# Antibody Fv design against a Chloroflexota LigA domain protein

The binder covers a mostly helical surface, where a stretch near the target's N-terminus lies beside a later helix and nonpolar side chains mix with polar and charged ones. The target is an extradiol ring-cleavage dioxygenase LigAB LigA subunit domain-containing protein from Chloroflexota. All structures and binding outcomes here are computed predictions, not assay results.

Target sequence: MSSLQLNAIATRALLDNQFQAAILNGPRRERLNDFDLSEEEIEAVMSIEAPNVDLFIRRLGHLMTTPHLAA

Starting antibody Fv: VH: QVQLVQSGAEVKKPGASVKVSCKASGYTFTDYLINWVRQATGQGLEWMGGMIVENGETGYAQKFQGRVTMTTNTAISTAYMELSSLRSEDTAVYYCVRQPNIFLPEDFGVALDPWGQGTLVTVSS VL: QSVLTQPPSASGTPGQRVTISCSGSSSNIGAFGVSWYQQLPGTAPKLLIYSNNKRPSGVPDRFSGSKSGTSASLAIGGLQSEDEADYYCAAADSSSNTLGVFGGGTRLTVL

Predicted starting complex, target first:
């Protein structure tokens, strides 16, 4: 279950400019390790392509509507 | 039973600082953000900044950058806002307010609930 | 001025339906959910609507919200004298990294 963690990622991306830059254009995987995510969830977030925080947050939200990836 | 209780009214001179406290009860303090919003007499609401209580990270409105500091003492479930270099236009009611993380998916927004009762800060010479 | 634009006042008589508009941009209302707050005279604001159209427990269903594009609307049906208050819209804003930009507020007068 990662909805709480995905909500936290979105909130921090909006509030914290340094985190936002790392998520959009920098070492995204390193920053994602701060959250309690499975490797499958990390890879799903790593696959997001977004030119700005608005689209990143929207596409992050689409992960919550996708059937759960863990068995 | 979720409640935010703020410290009492303050009267300050220009150039001074004020520190307002906000004690939370009835919920897990570290699971939510705390925001500070002020309202000058007869005016609208103005967001000052917010804090991710879990890790202490803050974001301040540009207008207050350099004058405001938001902190917490998680052991007593209390948030603080300190505003320095006070001027008469800082006379306002200051509110603390709880916020969950941004709601996902199609609920990409914030909900500010509950609000503290407000703390009047009067800046006069 | 405020990033979110509301009419400064609105009025209606008991039993009527009143709407209050809130106009923003692609970086706030266009990207994030809208919330609405009621502030009775001398009190702290109270959450009425979140995520565009959802009511927290205890808010009557005569309050409803909607959003289209970069604009939002609060509707108050069956207007009552106790609805006389100030109403504020709010949204996050990605262009300023702000968790809550507020509208300027609308003072609703009943009768």
């Amino acid at each position: 279950m990662s909805s709480l963690q995905l909500n936290a990622i979105a909130t921090r991306a909006l509030l914290d400019n340094q985190f936002q830059a790392a998520i959009l254009n920098g070492p995204r995987r390193e920053r994602l390790n701060d959250f309690d995510l499975s490797e499958e969830e990390i890879e799903a977030v790593m696959s997001i392509e977004a030119p700005n925080v608005d689209l990143f947050i929207r596409r992050l939200g689409h992960l919550m509507t996708t059937p759960h990836l863990a068995a | 039973q979720v409640q935010l209780v703020q410290s009492g009214a303050e009267v300050k001179k220009p150039g001074a600082s004020v520190k307002v406290s906000c004690k939370a009860s009835g919920y897990t303090f570290t699971d939510y953000l705390i925001n500070w919003v002020r309202q000058a007499t007869g005016q609208g609401l103005e967001w000052m900044g917010g804090m991710i209580v879990e890790n202490g990270e803050t974001g301040y409105a540009q207008k207050f950058q350099g004058r405001v500091t938001m902190t917490t003492n998680t052991a007593i479930s209390t948030a603080y806002m300190e505003l320095s270099s006070l001027r008469s236009e800082d006379t306002a009611v200051y509110y603390c307010v709880r916020q969950p993380n941004i709601f996902l998916p199609e609920d990409f927004g914030v909900a500010l609930d509950p609000w503290g009762q407000g703390t009047l800060v009067t800046v006069s010479s | 001025q405020s990033v979110l634009t509301q009419p400064p006042s609105a009025s209606g008589t008991p039993g009527q339906r009143v709407t209050i508009s809130c106009s923003g941009s692609s970086s706030n209302i266009g990207a994030f959910g809208v919330s609405w707050y009621q502030q009775l005279p001398g009190t702290a604001p109270k959450l009425l609507i979140y995520s565009n159209n959802k009511r927290p427990s205890g808010v009557p269903d005569r309050f409803s919200g909607s959003k289209s594009g970069t604009s939002a609307s609060l509707a108050i049906g069956g207007l009552q004298s106790e609805d006389e208050a100030d109403y504020y819209c709010a949204a996050a804003d990605s262009s300023s990294n702000t968790l809550g930009v507020f509208g300027g507020g609308t003072r609703l007068t009943v009768l």

Numbering is sequential along each chain and follows no antibody scheme. Each mutant is compared with the parent sequence, meaning the best design so far.

## The CDR-H2 and CDR-H3 loops

Heavy-chain G50P replaces a CDR-H2 glycine that has no lasting contact with the target. With G50P in place, predicted binding is about the same as for the parent sequence. The proline rests against target L15, apparently adding little, and the change is not kept.

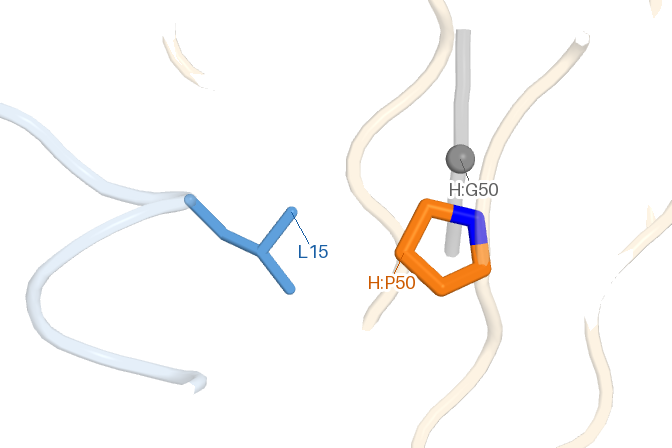
Heavy-chain G50P beside target L15, with the old residue in gray, the new one in orange and the target in blue. Throughout, dashed lines are the polar contacts of just the one model drawn; the description keeps to bonds found in a majority of the models.

Heavy-chain P100L alters a CDR-H3 proline that also lacks a stable contact. In the presence of P100L, modelled binding appears enhanced, and this mutant becomes the parent sequence. The leucine only grazes target N7, but heavy-chain I52 now meets target A8, and heavy-chain E54 hydrogen-bonds to target Q5 while nearing the like-charged target D36. The benefit may be indirect, with leucine letting the loops settle differently.

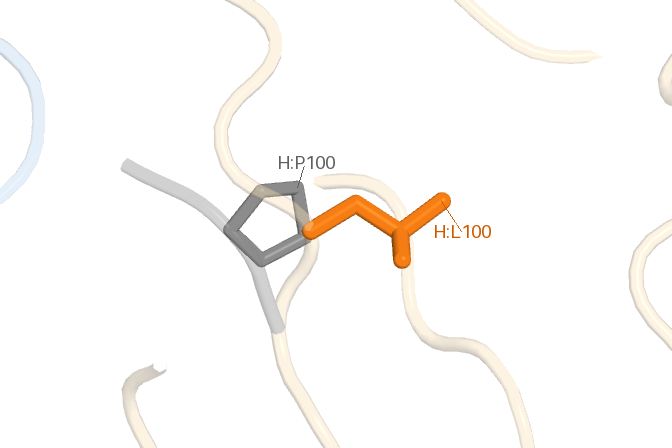
Heavy-chain P100L, with the old binder laid onto the new pose and no target residue near enough to draw.

## Around target L14 and D54

Heavy-chain I52K comes with light-chain F32Y. The isoleucine lies against target A8, and the CDR-L1 phenylalanine against target L14 and I57. Compared with the parent sequence, this mutant shows a predicted loss of affinity and is dropped. The tyrosine keeps those contacts and adds a hydrogen bond to target D54, whereas the lysine hardly reaches target A8 and heavy-chain L33 leaves target T11. A charge at a nonpolar contact may be the cost, though neither change is tested alone.

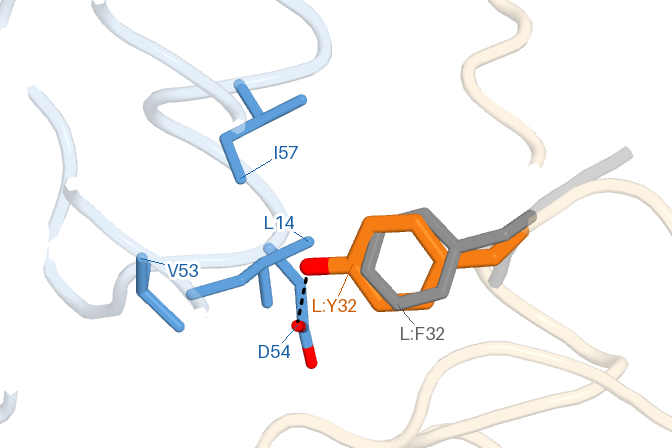
Light-chain F32Y with target L14, V53, D54 and I57.

Light-chain A92P changes a CDR-L3 alanine that just brushes target L14. The sequence containing A92P is predicted to bind with essentially unchanged tightness, so alanine stays. Proline sits more firmly on target L14, but light-chain L99 loses target L15 and heavy-chain E106 loses target H62, which may cancel the gain.

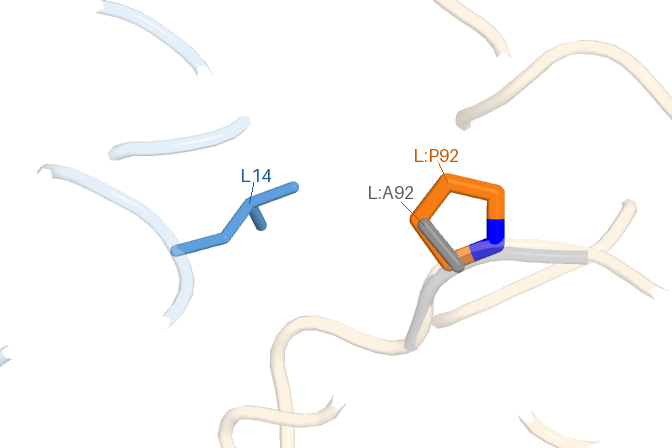
Light-chain A92P beside target L14.

Light-chain S94H replaces a CDR-L3 serine that hydrogen-bonds to target D54. Swap in S94H and the Fv ends up a weaker binder in the prediction, so serine is retained. Histidine leans on target V53 without making that bond, and several CDR-H3 contacts disappear. A small hydroxyl probably suits the target's carboxylate better than a bulky ring does.

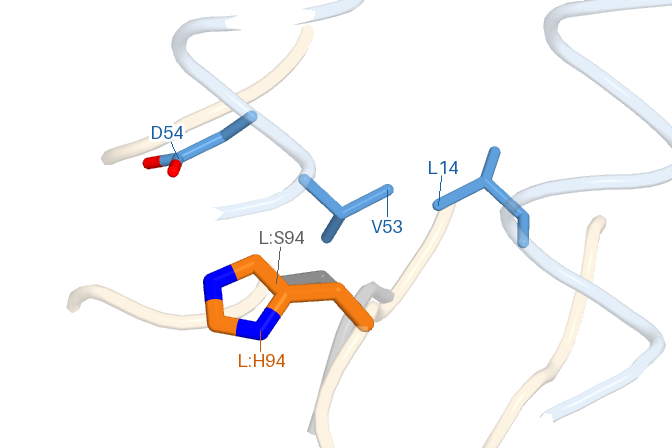
Light-chain S94H with target L14, V53 and D54.

Heavy-chain L100H is paired with light-chain A31H. The leucine grazes target N7, and the CDR-L1 alanine sits against target D54. With both in place, computed binding is far weaker than for the parent sequence, and neither is kept. Heavy-chain H100 reaches target L69 and light-chain H31 hydrogen-bonds to target D54, while the bonds from heavy-chain E54 to target Q5 and heavy-chain Q99 to target T11 are lost. The histidines may make their contacts at the expense of the surrounding fit.

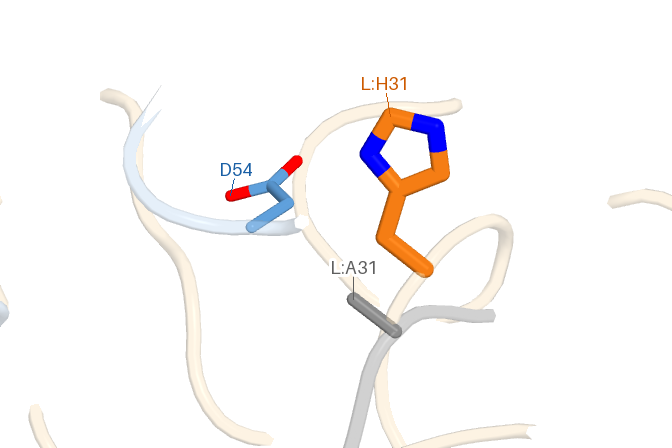
Light-chain A31H beside target D54.

## The face between the helices and its rim

Heavy-chain N55Y and N101W replace two asparagines, the first skimming target D34 and F35 and the second resting on target S3 and L4. In their presence, predicted binding appears diminished, and the pair is discarded. Tyrosine meets target A8 and F35, while tryptophan spreads over target N7, A10, T11, L14 and I57 and hydrogen-bonds to that threonine. The binder shifts and loses other hydrogen bonds, suggesting that the added bulk is hard to accommodate.

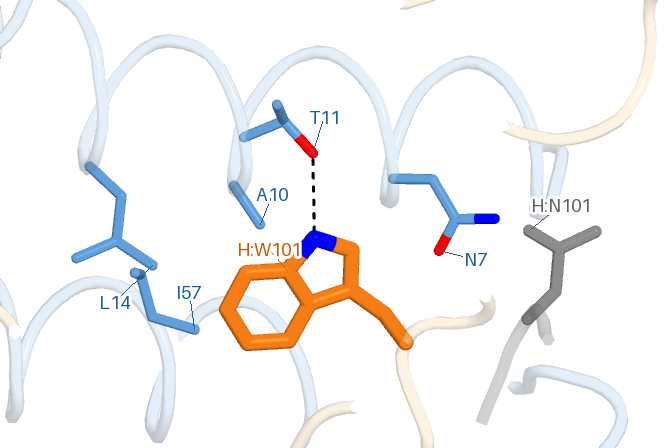
Heavy-chain N101W with target N7, A10, T11, L14 and I57, the old binder laid onto the new pose.

Heavy-chain L100S and F108T change the leucine near target N7 and a CDR-H3 phenylalanine covering target A10, L14 and I57. Relative to the parent sequence, the binder carrying them shows a loss of modelled affinity and is set aside. Serine makes no lasting contact, threonine scarcely reaches target I57 and R58, and heavy-chain N101 leaves target S3 and L4. Two small polar residues may support the loop poorly, but their effects cannot be separated.

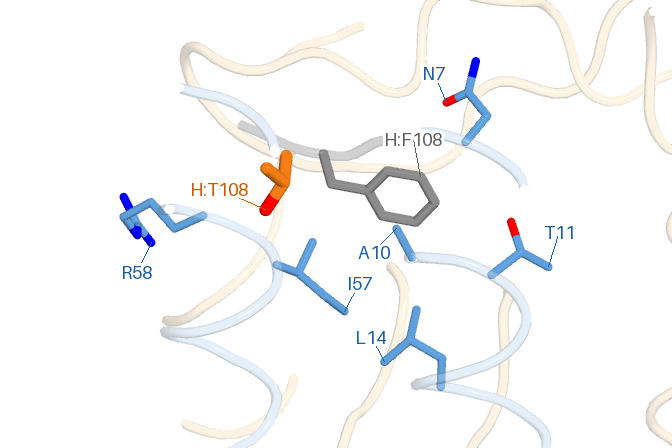
Heavy-chain F108T with target N7, A10, T11, L14, I57 and R58.

Light-chain A31Y and N97H come together. The alanine touches target D54, while the CDR-L3 asparagine lies on target L15 and hydrogen-bonds to target N17 and the backbone of target L14. The sequence containing both is expected to bind more loosely and is not carried forward. Tyrosine covers target D54, L55 and R58, and histidine keeps the bond to target N17 but not the backbone bond. Losing that amide-to-backbone pairing may contribute.

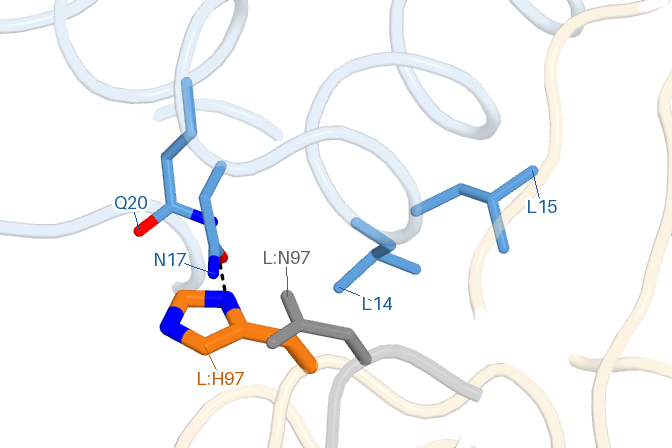
Light-chain N97H with target L14, L15, N17 and Q20.

## Along the N-terminal helix

Heavy-chain E54M accompanies light-chain K54E. The heavy-chain glutamate hydrogen-bonds to target Q5 but sits near the acidic target D36; the CDR-L2 lysine has no regular contact. Swap in both and the Fv ends up a stronger predicted binder, becoming the parent sequence. Methionine lies along target L4 and Q5, while the new light-chain glutamate stays off the target. Trading charge repulsion for nonpolar contact is a plausible explanation, although a light-chain contribution cannot be excluded.

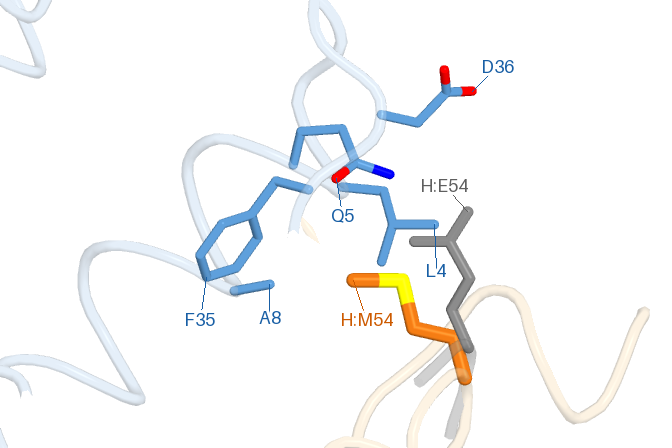
Heavy-chain E54M with target L4, Q5, A8, F35 and D36.

Heavy-chain L33T shortens a CDR-H1 side chain that presses on target T11. With L33T in place, computed binding is stronger than for the parent sequence, and the change is kept. Threonine only brushes target T11, but heavy-chain M54 gains target A8 as heavy-chain I52 loses it. Heavy-chain Q99 and N101 also engage target N7, the former through a hydrogen bond. The smaller residue probably lets its neighbours approach the helix.

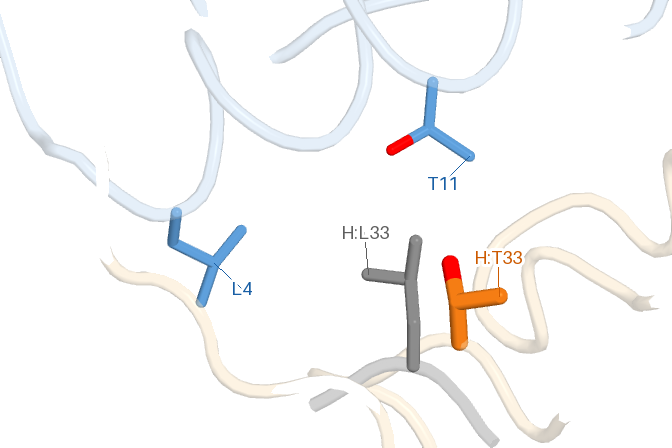
Heavy-chain L33T with target L4 and T11.

## The light-chain patch

Light-chain F32G and L99Q replace the phenylalanine on target L14 and I57 and a CDR-L3 leucine on target T11, L14 and L15. In their presence, modelled binding appears greatly diminished, and the parent sequence stands. Neither new residue holds a contact, and the binder adopts a different pose. The two hydrophobic side chains together likely help position the light chain.

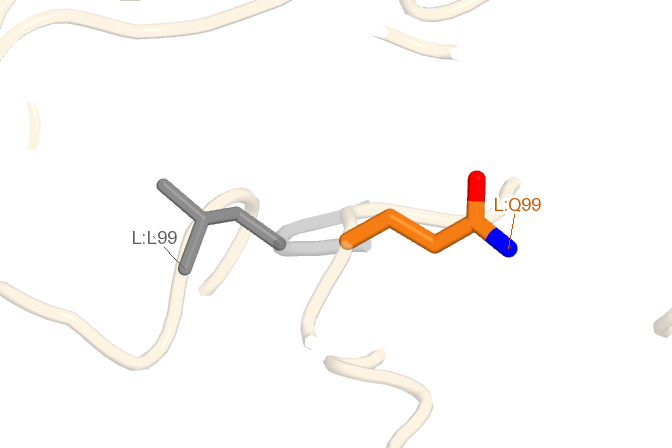
Light-chain L99Q, with the old binder laid onto the new pose and no target residue near enough to draw.

Heavy-chain I52N is combined with light-chain S94I. The isoleucine now rests on target T11 and R12, and the serine bonds to target D54. Compared with the parent sequence, this mutant shows a large loss of predicted affinity and is dropped. Heavy-chain N52 hardly touches target A8, light-chain I94 meets target L14, Q20 and V53, and the pose shifts. As with light-chain S94H, the missing hydrogen bond may matter, here perhaps compounded by lost heavy-chain packing.

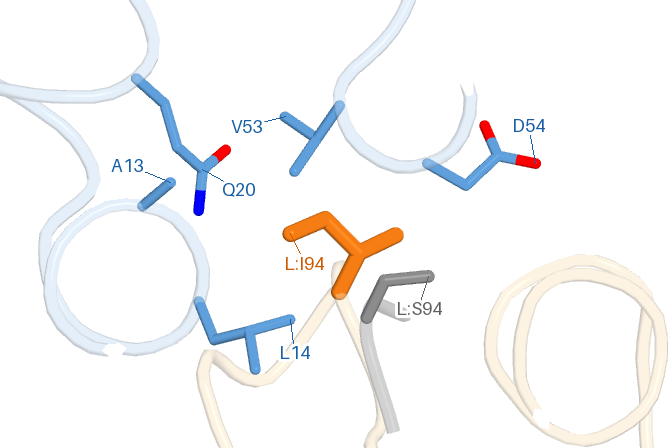
Light-chain S94I with target A13, L14, Q20, V53 and D54.

## CDR-H3 across both helices

Heavy-chain F103I replaces a ring that touches target L6, N7, A10, L60 and G61. The sequence containing F103I is predicted to bind about as tightly as the parent sequence, so phenylalanine stays. Isoleucine contacts target S3, L6, L60, G61 and M64, suggesting that this largely nonpolar site accepts either hydrophobic shape.

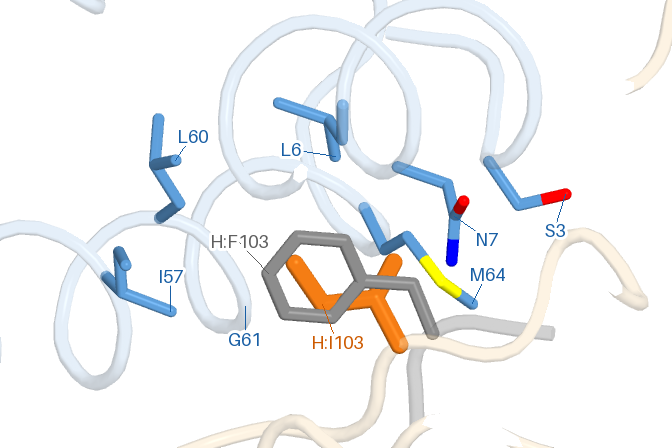
Heavy-chain F103I with target S3, L6, N7, I57, L60, G61 and M64.

Heavy-chain N101W returns alongside light-chain N97G. The heavy-chain asparagine touches target L4 and N7 and bonds through its backbone to target S3; the light-chain one bonds to target N17 and the target L14 backbone. Swap in the pair and the Fv ends up a weaker binder in the model, so neither is kept. Tryptophan again reaches target N7, A10, T11, L14 and I57, but heavy-chain Q99 and I102 lose their bonds to target N7. Glycine makes neither light-chain bond. Either set of losses could explain the result.

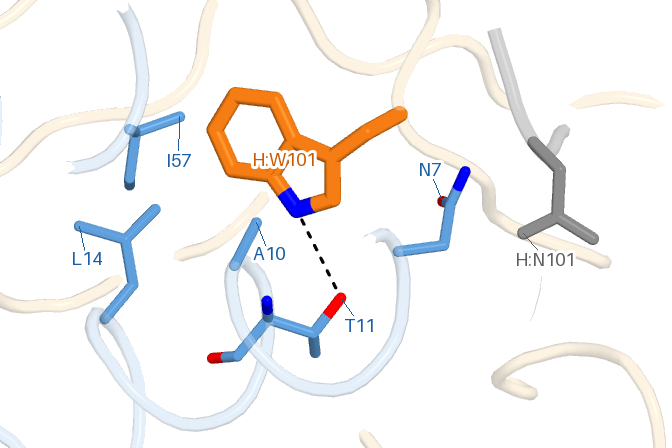
Heavy-chain N101W with target N7, A10, T11, L14 and I57.

Heavy-chain E106G and F108V replace a glutamate hydrogen-bonded to target H62 and the phenylalanine on target N7, A10, L14 and I57. With both in place, predicted binding is stronger than for the parent sequence, and both are kept. Glycine has no stable contact, valine rests on target R58, and heavy-chain D107 forms a salt bridge with that arginine. Heavy-chain N101 gains a hydrogen bond to target S3, though heavy-chain Q99 loses its bonds to target N7 and T11. The loop may rearrange enough to repay the lost contacts, so removal of the ring need not explain the earlier F108T mutant.

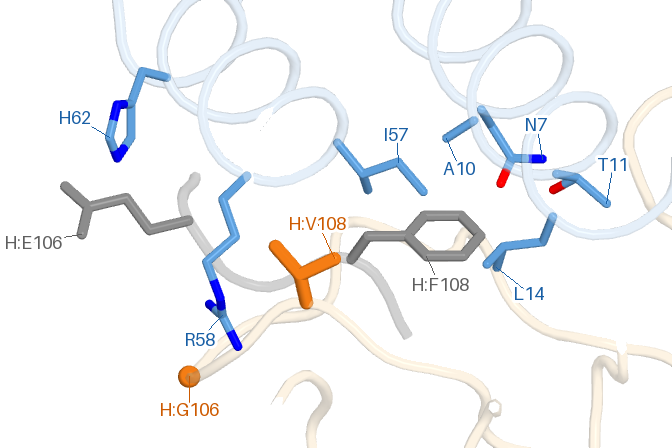
Heavy-chain F108V and E106G with target N7, A10, T11, L14, I57, R58 and H62.

## The whole interface

The best design carries heavy-chain L33T, E54M, P100L, E106G and F108V with light-chain K54E. It is predicted to bind far better than the start, and its interface is modelled with confidence.

Final sequence: VH: QVQLVQSGAEVKKPGASVKVSCKASGYTFTDYTINWVRQATGQGLEWMGGMIVMNGETGYAQKFQGRVTMTTNTAISTAYMELSSLRSEDTAVYYCVRQLNIFLPGDVGVALDPWGQGTLVTVSS VL: QSVLTQPPSASGTPGQRVTISCSGSSSNIGAFGVSWYQQLPGTAPKLLIYSNNERPSGVPDRFSGSKSGTSASLAIGGLQSEDEADYYCAAADSSSNTLGVFGGGTRLTVL

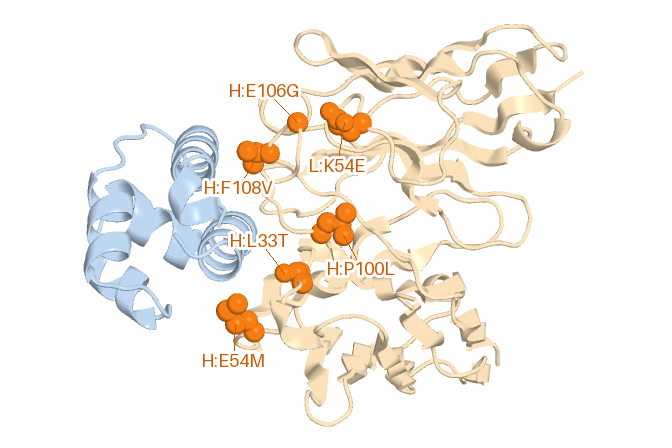
The final complex, with the target in pale blue, the binder in pale orange and side chains that differ from the start as orange spheres.

The predictions favor hydrophobic cover over the target's nonpolar face. Light-chain F32 and L99 and heavy-chain I52 cover the patch around target T11, L14, L15 and I57, while phenylalanine or isoleucine at heavy-chain 103 bridges target L6 and L60.

Around this they favor compact polar partners: light-chain S94 for target D54, light-chain N97 for target N17 and the L14 backbone, and heavy-chain N101 for target S3. The heavy-chain I102 backbone pairs with target N7, and acidic heavy-chain D107 with target R58. Heavy-chain T33 and L100 each help with little direct contact, whereas neutral heavy-chain M54 and small heavy-chain G106 and V108 are supported only as parts of paired changes.

The predictions argue against bulk at light-chain 94. On the evidence of paired changes, they also disfavor large rings at heavy-chain 101 or light-chain 31, polar replacements at heavy-chain 52 or 100, and stripping the light chain's hydrophobic patch. Extra contacts seldom help when existing hydrogen bonds are given up to fit a larger side chain.